# Reshaping a nanobody against a DUF5069 protein

The target is a DUF5069 domain-containing protein from Verrucomicrobiota.

Target sequence: MSFPIRSPRDTVGGIMVFGRILDKIRLNASEGLPPGYHLGIIAGKRTFDDRVCTLLGVTFEALSARVLDGGTDEELLEWCFQNGRKPDPEHIELFNGFMMKRGWRDVATSGLIQQRAEAGLGHREDLVTFFDLMDTEEGRAA

Starting nanobody, numbered sequentially rather than by an antibody scheme: QVQLVESGGGLVQPGRSLRLSCAASGYPVSLAVNAWYRQAPGKQRELVASIEPGGDTYYADSVKGRFTISRDNGKNTVYLQMNSLKPEDTAVYYCNVNRKGYWGQGTQVTVSS

A model of the two together, with the target as the first chain:
Amino acid sequence: MSFPIRSPRDTVGGIMVFGRILDKIRLNASEGLPPGYHLGIIAGKRTFDDRVCTLLGVTFEALSARVLDGGTDEELLEWCFQNGRKPDPEHIELFNGFMMKRGWRDVATSGLIQQRAEAGLGHREDLVTFFDLMDTEEGRAA
Amino acid sequence: QVQLVESGGGLVQPGRSLRLSCAASGYPVSLAVNAWYRQAPGKQRELVASIEPGGDTYYADSVKGRFTISRDNGKNTVYLQMNSLKPEDTAVYYCNVNRKGYWGQGTQVTVSS
């Protein structure tokens, strides 16, 4: 059985992380999230879910409600464009670049190192971003 | 919700073997990094072995070649086969079966003549 949530690297409409959020919302409403997984907004923190919602100009609560009404990934992204905003291609490129490198030589590096160690992967110094860590601990990395 | 029960520890003579088991419930062991840690009196807990969902394994230098981590997905159980045990392997052994570091109560391994 494969991990039930897609890689944060996978795109919908060229936007990383969005499809992963859809998977988490759907999974939470059915079987529940894997232990220790987070959905949505954490007070005082800029979660990846929060950053995607900020990019698209929608609240996490509104997106979550819309996802539970059904539809394809592409229909849900279009809903975000109509109820929030459609980022231009430059903004998408900058967003994806930031997200895929999060944890590498930035303010989140110490948090990455701590989470990597807590995952039993402290020896894996090649995992230098949160995306690297997620793919490895979820069984997708080669 | 995740519950881990370690077993298989005991008092053994140097050179003997033990097999530790970690029975997990509440989450499939196949979908997480599984790890064994140990803590000797007065020392910090240290990683002994881990196995990734993809099957790749890691061993601390002090146990490499003597210890083997494995899992049985059908029984939702993680194992640590410990061969050629030495007095310095004496510790409480803990299993960990998800990214958040859920821990069992531990099982004592004592290697003494």

All structures and effects on binding described here are computed, and none has been tested by experiment.

## 1. What do L31W in CDR1 and G54T in CDR2 do?

Result: The pair is predicted to be beneficial and becomes the incumbent.

The binder's L31 rests against the target's N-terminal M1, S2 and F3. Tryptophan gives up S2 but reaches P4 and P34, plausibly because its broad ring suits proline surfaces. T54 meets the target's G139, where glycine had no stable contact. Elsewhere, the binder's N98 gains contact with target A119 and a hydrogen bond to E137, while framework Y37 loses its bond to the target's A117 backbone. Either substitution could account for the gain.

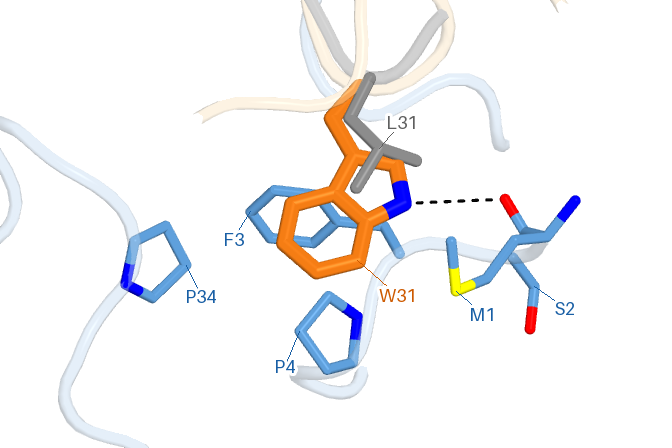
L31W beside target M1, S2, F3, P4 and P34, with the old side chain gray, the new one orange and target residues blue. Each close-up shows one of several predicted models, with close polar atoms joined by dashes; the text goes by what most predictions agree on, which may be fewer bonds.

## 2. How does G26S in CDR1 fare with P53L in CDR2?

Result: This variant scores far below the incumbent.

The binder's P53 lies against target E137, E138 and G139, and leucine keeps only the last two. Neighboring T54 loses G139, and the binder's N98 loses both of its new contacts. Proline's rigidity may help hold CDR2 in shape, although S26, which drops a faint contact with target P35, could also contribute.

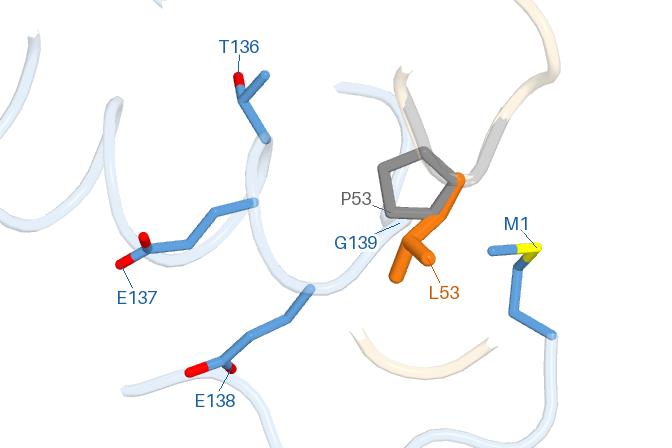
P53L with target M1 and T136 through G139.

## 3. What about Y58R in CDR2 with N98S in CDR3?

Result: The combination is predicted to be strongly deleterious.

In the incumbent, Y58 leans on the target's H123, and N98 touches target A119 and hydrogen-bonds to E137. The variant cannot be placed reliably on the target, so its contacts are unknown. Losing an aromatic partner for the histidine and shortening a hydrogen-bonding side chain are both possible causes.

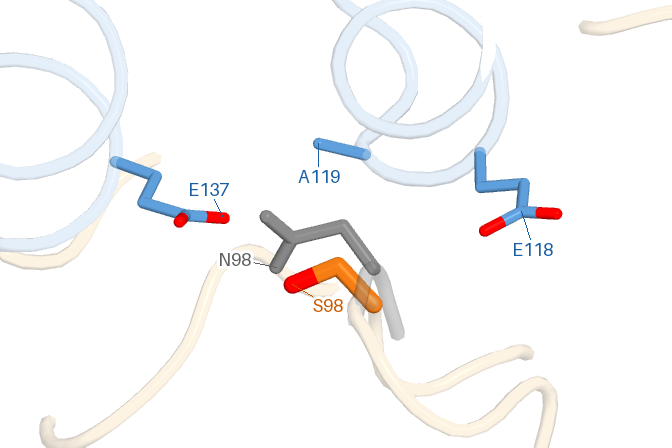
N98S with target E118, A119 and E137.

## 4. What happens with E52A in CDR2 and N98R in CDR3?

Result: Together they are expected to hurt badly.

The binder's E52 sits against target L121 and forms a salt bridge with R124, a charge pairing that alanine cannot make. Arginine meanwhile replaces the asparagine bonded to target E137. No dependable binding arrangement emerges, and this variant alone cannot separate the two effects.

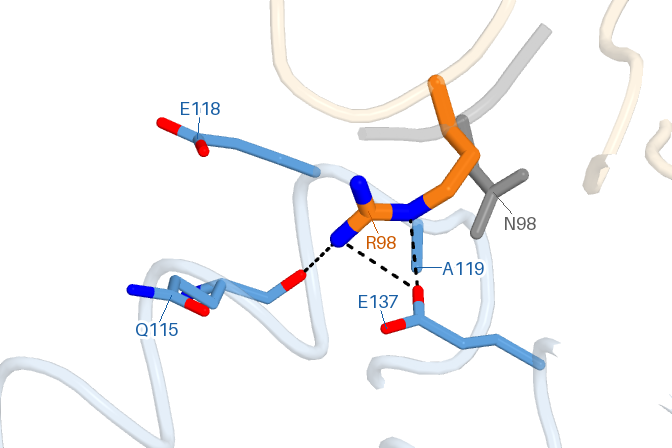
N98R with target Q115, E118, A119 and E137.

## 5. How do S50L and E52H work together in CDR2?

Result: The variant falls far below the incumbent.

The binder's small S50 hydrogen-bonds to the backbone of target G120, whereas leucine is bulkier and has no hydroxyl. Histidine at 52 removes the negative charge facing target R124. The modeled placement is uncertain, but the loss of either polar interaction could explain the drop.

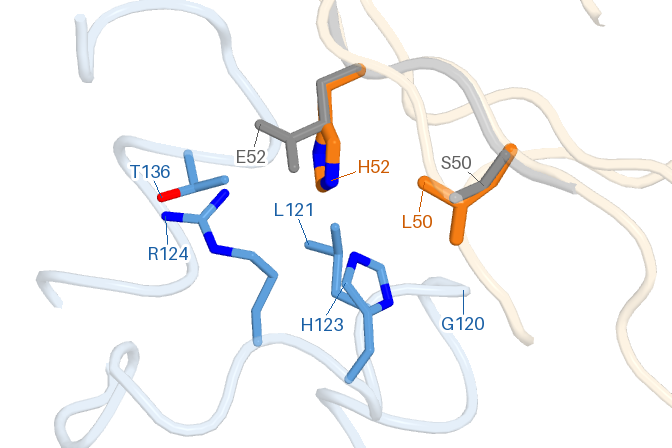
S50L and E52H, laid onto the incumbent's pose, with target G120, L121, H123, R124 and T136.

## 6. What comes of T54L in CDR2 and G101E in CDR3?

Result: These substitutions are expected to help, and both pass into the new incumbent.

L54 keeps the contact with target G139 and extends to A141, a small nonpolar surface that suits leucine. E101 only grazes target G36. CDR3 also rearranges: N98 trades target A119 and E137 for a hydrogen bond to the P35 backbone, and R99 settles against target E118 and A119. The benefit may come from leucine's reach, the shifted loop or both.

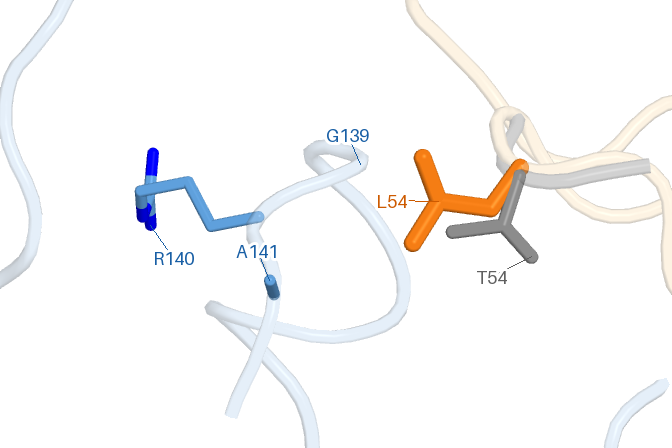
T54L with target G139, R140 and A141.

## 7. What is the effect of G26A and Y27N in CDR1?

Result: The pair is predicted to be deleterious.

The binder's Y27 lies against target P35. Asparagine still reaches that proline, and the binder's N98 now packs against it too, but A26 loses glycine's light touch there. A small amide probably covers proline less well than an aromatic ring does, though replacing glycine may also constrain the loop.

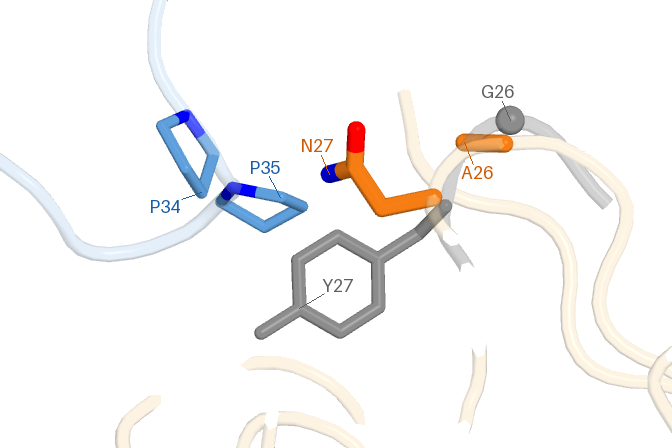
G26A and Y27N with target P34 and P35.

## 8. What does V33R do on its own in CDR1?

Result: It scores far below the incumbent.

The binder's V33 nestles against target L121 and E137. Arginine might seem a natural partner for that glutamate, yet the model finds no convincing way to seat the variant. Because this is a single substitution, the loss belongs to position 33. The likely reason is that a long, charged side chain does not fit where compact valine meets leucine.

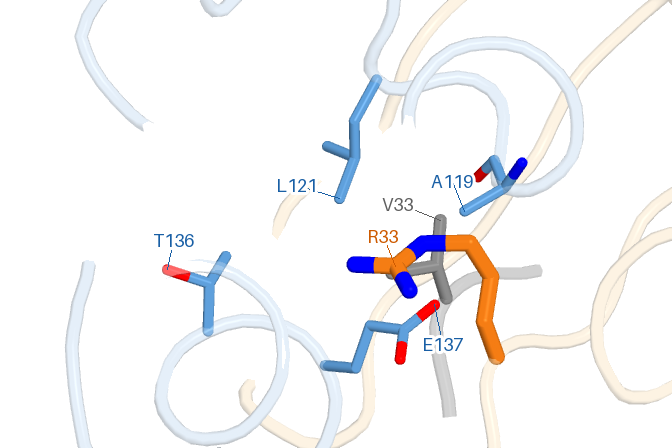
V33R with target A119, L121, T136 and E137.

## 9. What if Y58L in CDR2 accompanies R99L in CDR3?

Result: A large penalty is predicted.

The binder's R99 runs along target Q115, E118 and A119 and forms a salt bridge with E137. Leucine offers neither the reach nor the charge for this acidic patch. The other substitution removes the ring facing target H123. With the variant's position unresolved, either could be responsible.

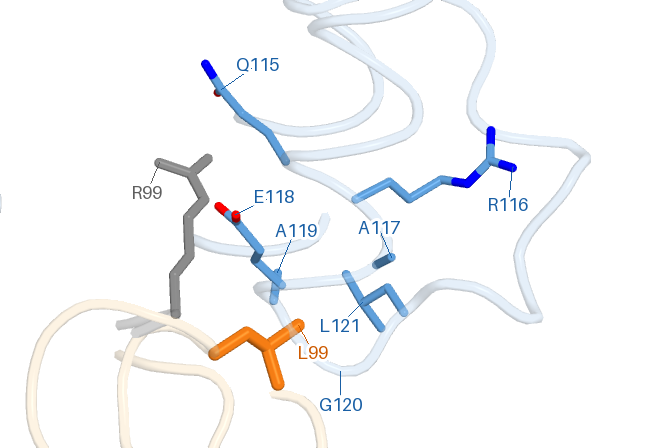
R99L, laid onto the incumbent's pose, with target Q115 through L121.

## 10. How do Y58M in CDR2 and Y102I in CDR3 compare with the tyrosines?

Result: The replacements are expected to hurt.

M58 still touches target H123, and I102 still touches target P35, so the contacts do not explain the decline. Flat rings may simply fit histidine and proline better than these aliphatic side chains do.

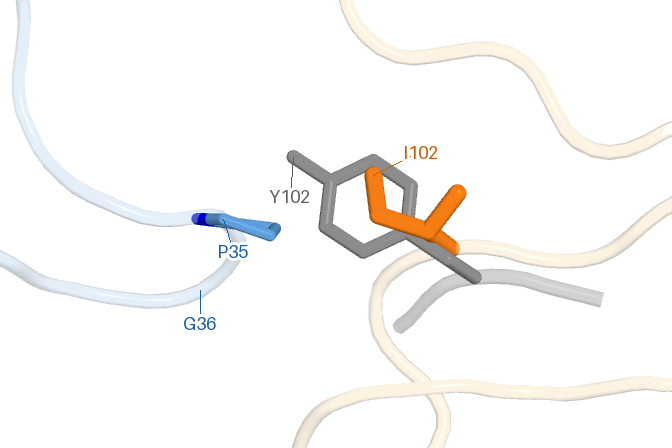
Y102I with target P35 and G36.

## 11. What does N98R in CDR3 do by itself?

Result: It scores above the incumbent and takes its place.

Asparagine offered a hydrogen bond to the target's P35 backbone. Arginine instead bonds to the G36 backbone, lies against target G36 and Y37, and forms a salt bridge with E137. The binder's Y102 also gains a bond to the G36 backbone. Arginine's length and charge appear to let it link two separate stretches of the target. This points to E52A as the likely problem in variant 4, although the surrounding design has changed since then.

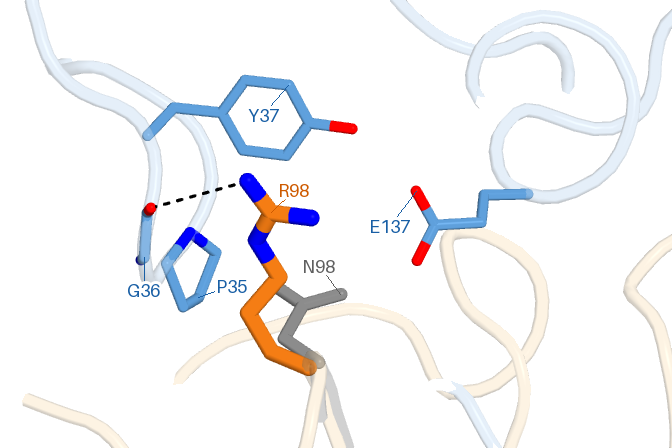
N98R with target P35, G36, Y37 and E137.

## 12. What follows from E52Y in CDR2 and R98F in CDR3?

Result: The combination is predicted to be highly deleterious.

Each aromatic ring replaces one side of a salt bridge, E52's with target R124 and R98's with target E137. Phenylalanine also lacks a side-chain donor for the target's G36 backbone. No trustworthy complex is predicted, which suggests that bulk cannot stand in for charge at one or both sites.

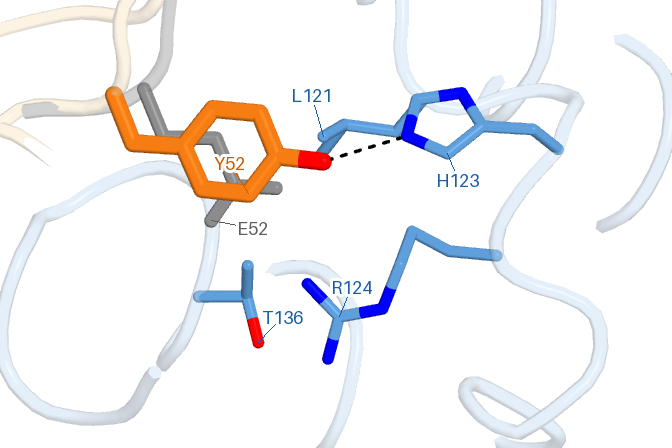
E52Y with target L121, H123, R124 and T136.

## 13. How does CDR3 respond to R98S and E101S?

Result: This variant ranks below the incumbent.

S98 touches target P35 and bonds to its backbone, but gives up arginine's contacts with target G36, Y37 and E137. The binder's Y102 loses its bond to G36 as well. Position 101 changes little, going from brushing target G36 and H38 to brushing G36 alone, so losing arginine is the likelier cause.

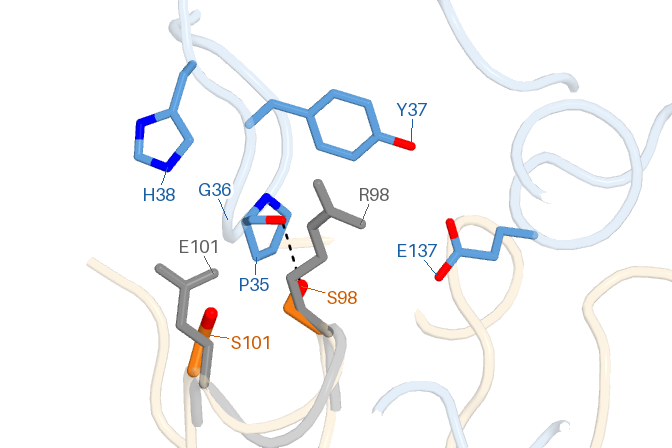
R98S and E101S with target P35 through H38 and E137.

## 14. And Y58S in CDR2 with R98S in CDR3?

Result: The pair is expected to hurt severely.

S98 bonds to the backbone of target P35 and G36, but the salt bridge to E137 and the binder's Y102 hydrogen bond again disappear. S58 remains in contact with target H123, though it has much less surface than tyrosine. The steeper fall than in variant 13 suggests that the ring at 58 matters, with the caveat that the two variants also differ at 101.

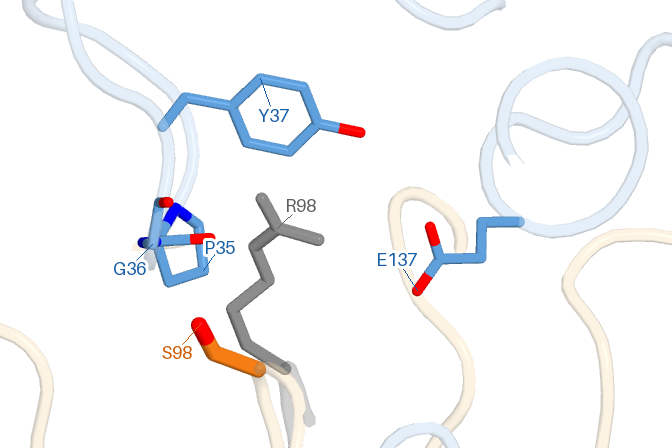
R98S with target P35, G36, Y37 and E137.

## 15. What do W31F in CDR1 and E101G in CDR3 change?

Result: They score below the incumbent.

W31 spans target F3, P4 and P34, while phenylalanine covers M1 through P4 and leaves P34 to the binder's Y27. G101 has no lasting contact. The binder's R98 shifts from target G36 to the P35 backbone, and K100 gains a salt bridge with target E118. With contacts both gained and lost, the cause is unclear. Tryptophan's span may matter, or E101 may help position CDR3.

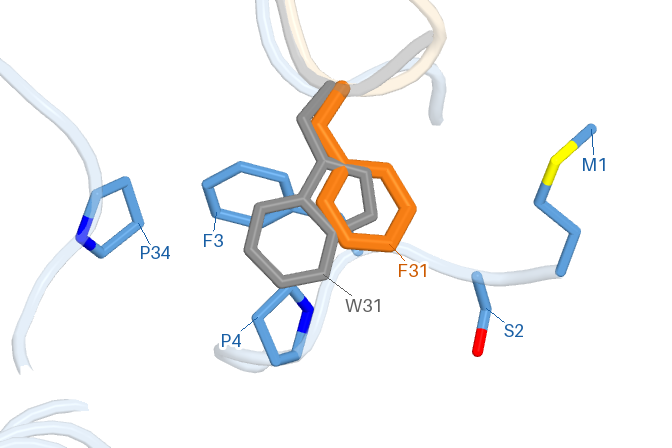
W31F with target M1, S2, F3, P4 and P34.

## 16. How does Y27H in CDR1 fare alongside Y58V in CDR2?

Result: The prediction is strongly deleterious.

Histidine offers target P35 a smaller, more polar ring, and valine offers target H123 no ring at all. The variant has no well-defined placement. Every variant that replaces either tyrosine has scored lower, although each also carries a second substitution.

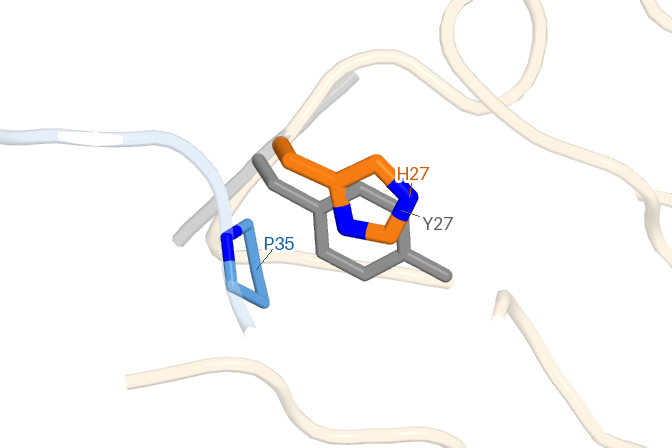
Y27H with target P35.

## 17. What about P53L in CDR2 with E101T in CDR3?

Result: The variant lands far below the incumbent.

L53 retains target E137 and G139 and adds E138, but neighboring L54 loses target A141. T101 only skims target G36. As in variant 2, replacing proline coincides with a lost contact at 54, which supports the inference that P53 shapes the loop.

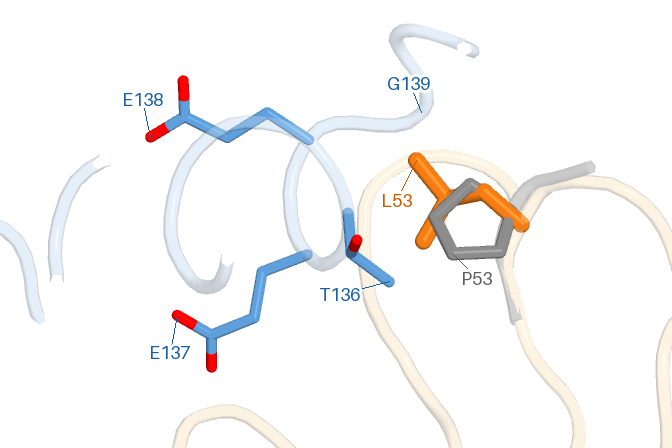
P53L with target T136 through G139.

## What this target wants from a binder

The best design overall is variant 11, which carries L31W, G54L, N98R and G101E. It scores far above the starting nanobody, and its interface is predicted with confidence.

Final sequence: QVQLVESGGGLVQPGRSLRLSCAASGYPVSWAVNAWYRQAPGKQRELVASIEPLGDTYYADSVKGRFTISRDNGKNTVYLQMNSLKPEDTAVYYCNVRRKEYWGQGTQVTVSS

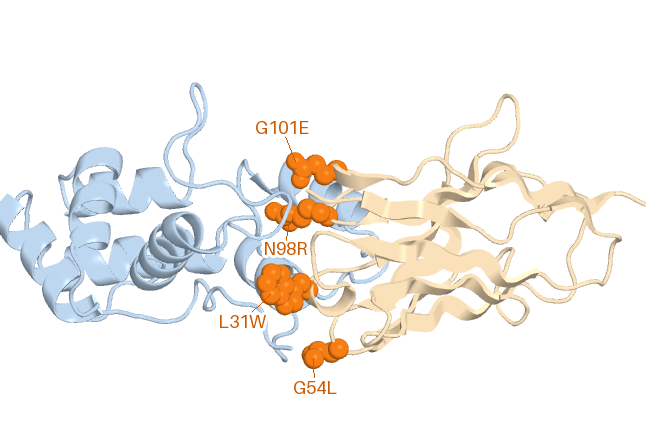
The final complex, with the target pale blue, the binder pale orange and the side chains that differ from the start as orange spheres.

The predictions favor matched charges: binder R98 and R99 facing target E137, and binder E52 facing target R124. The case for R98 is the clearest, since it helps as a lone substitution.

They also favor aromatic side chains against the target's rings, with W31 on F3, P4 and P34, Y27 and Y102 on P35, and Y58 on H123. Compact binder residues appear to suit the nearby surfaces, with V33 against target L121 and S50 bonded to the G120 backbone. P53 and L54 together cover the target's C-terminal stretch from E137 to A141. E101 is retained, but its own contribution is uncertain.

The changes to avoid, according to the models, are arginine at 33, removing the salt-bridge charges, shrinking the aromatic side chains and swapping P53 for leucine. Apart from V33R, these warnings rest on paired substitutions, so they are less certain for any single position.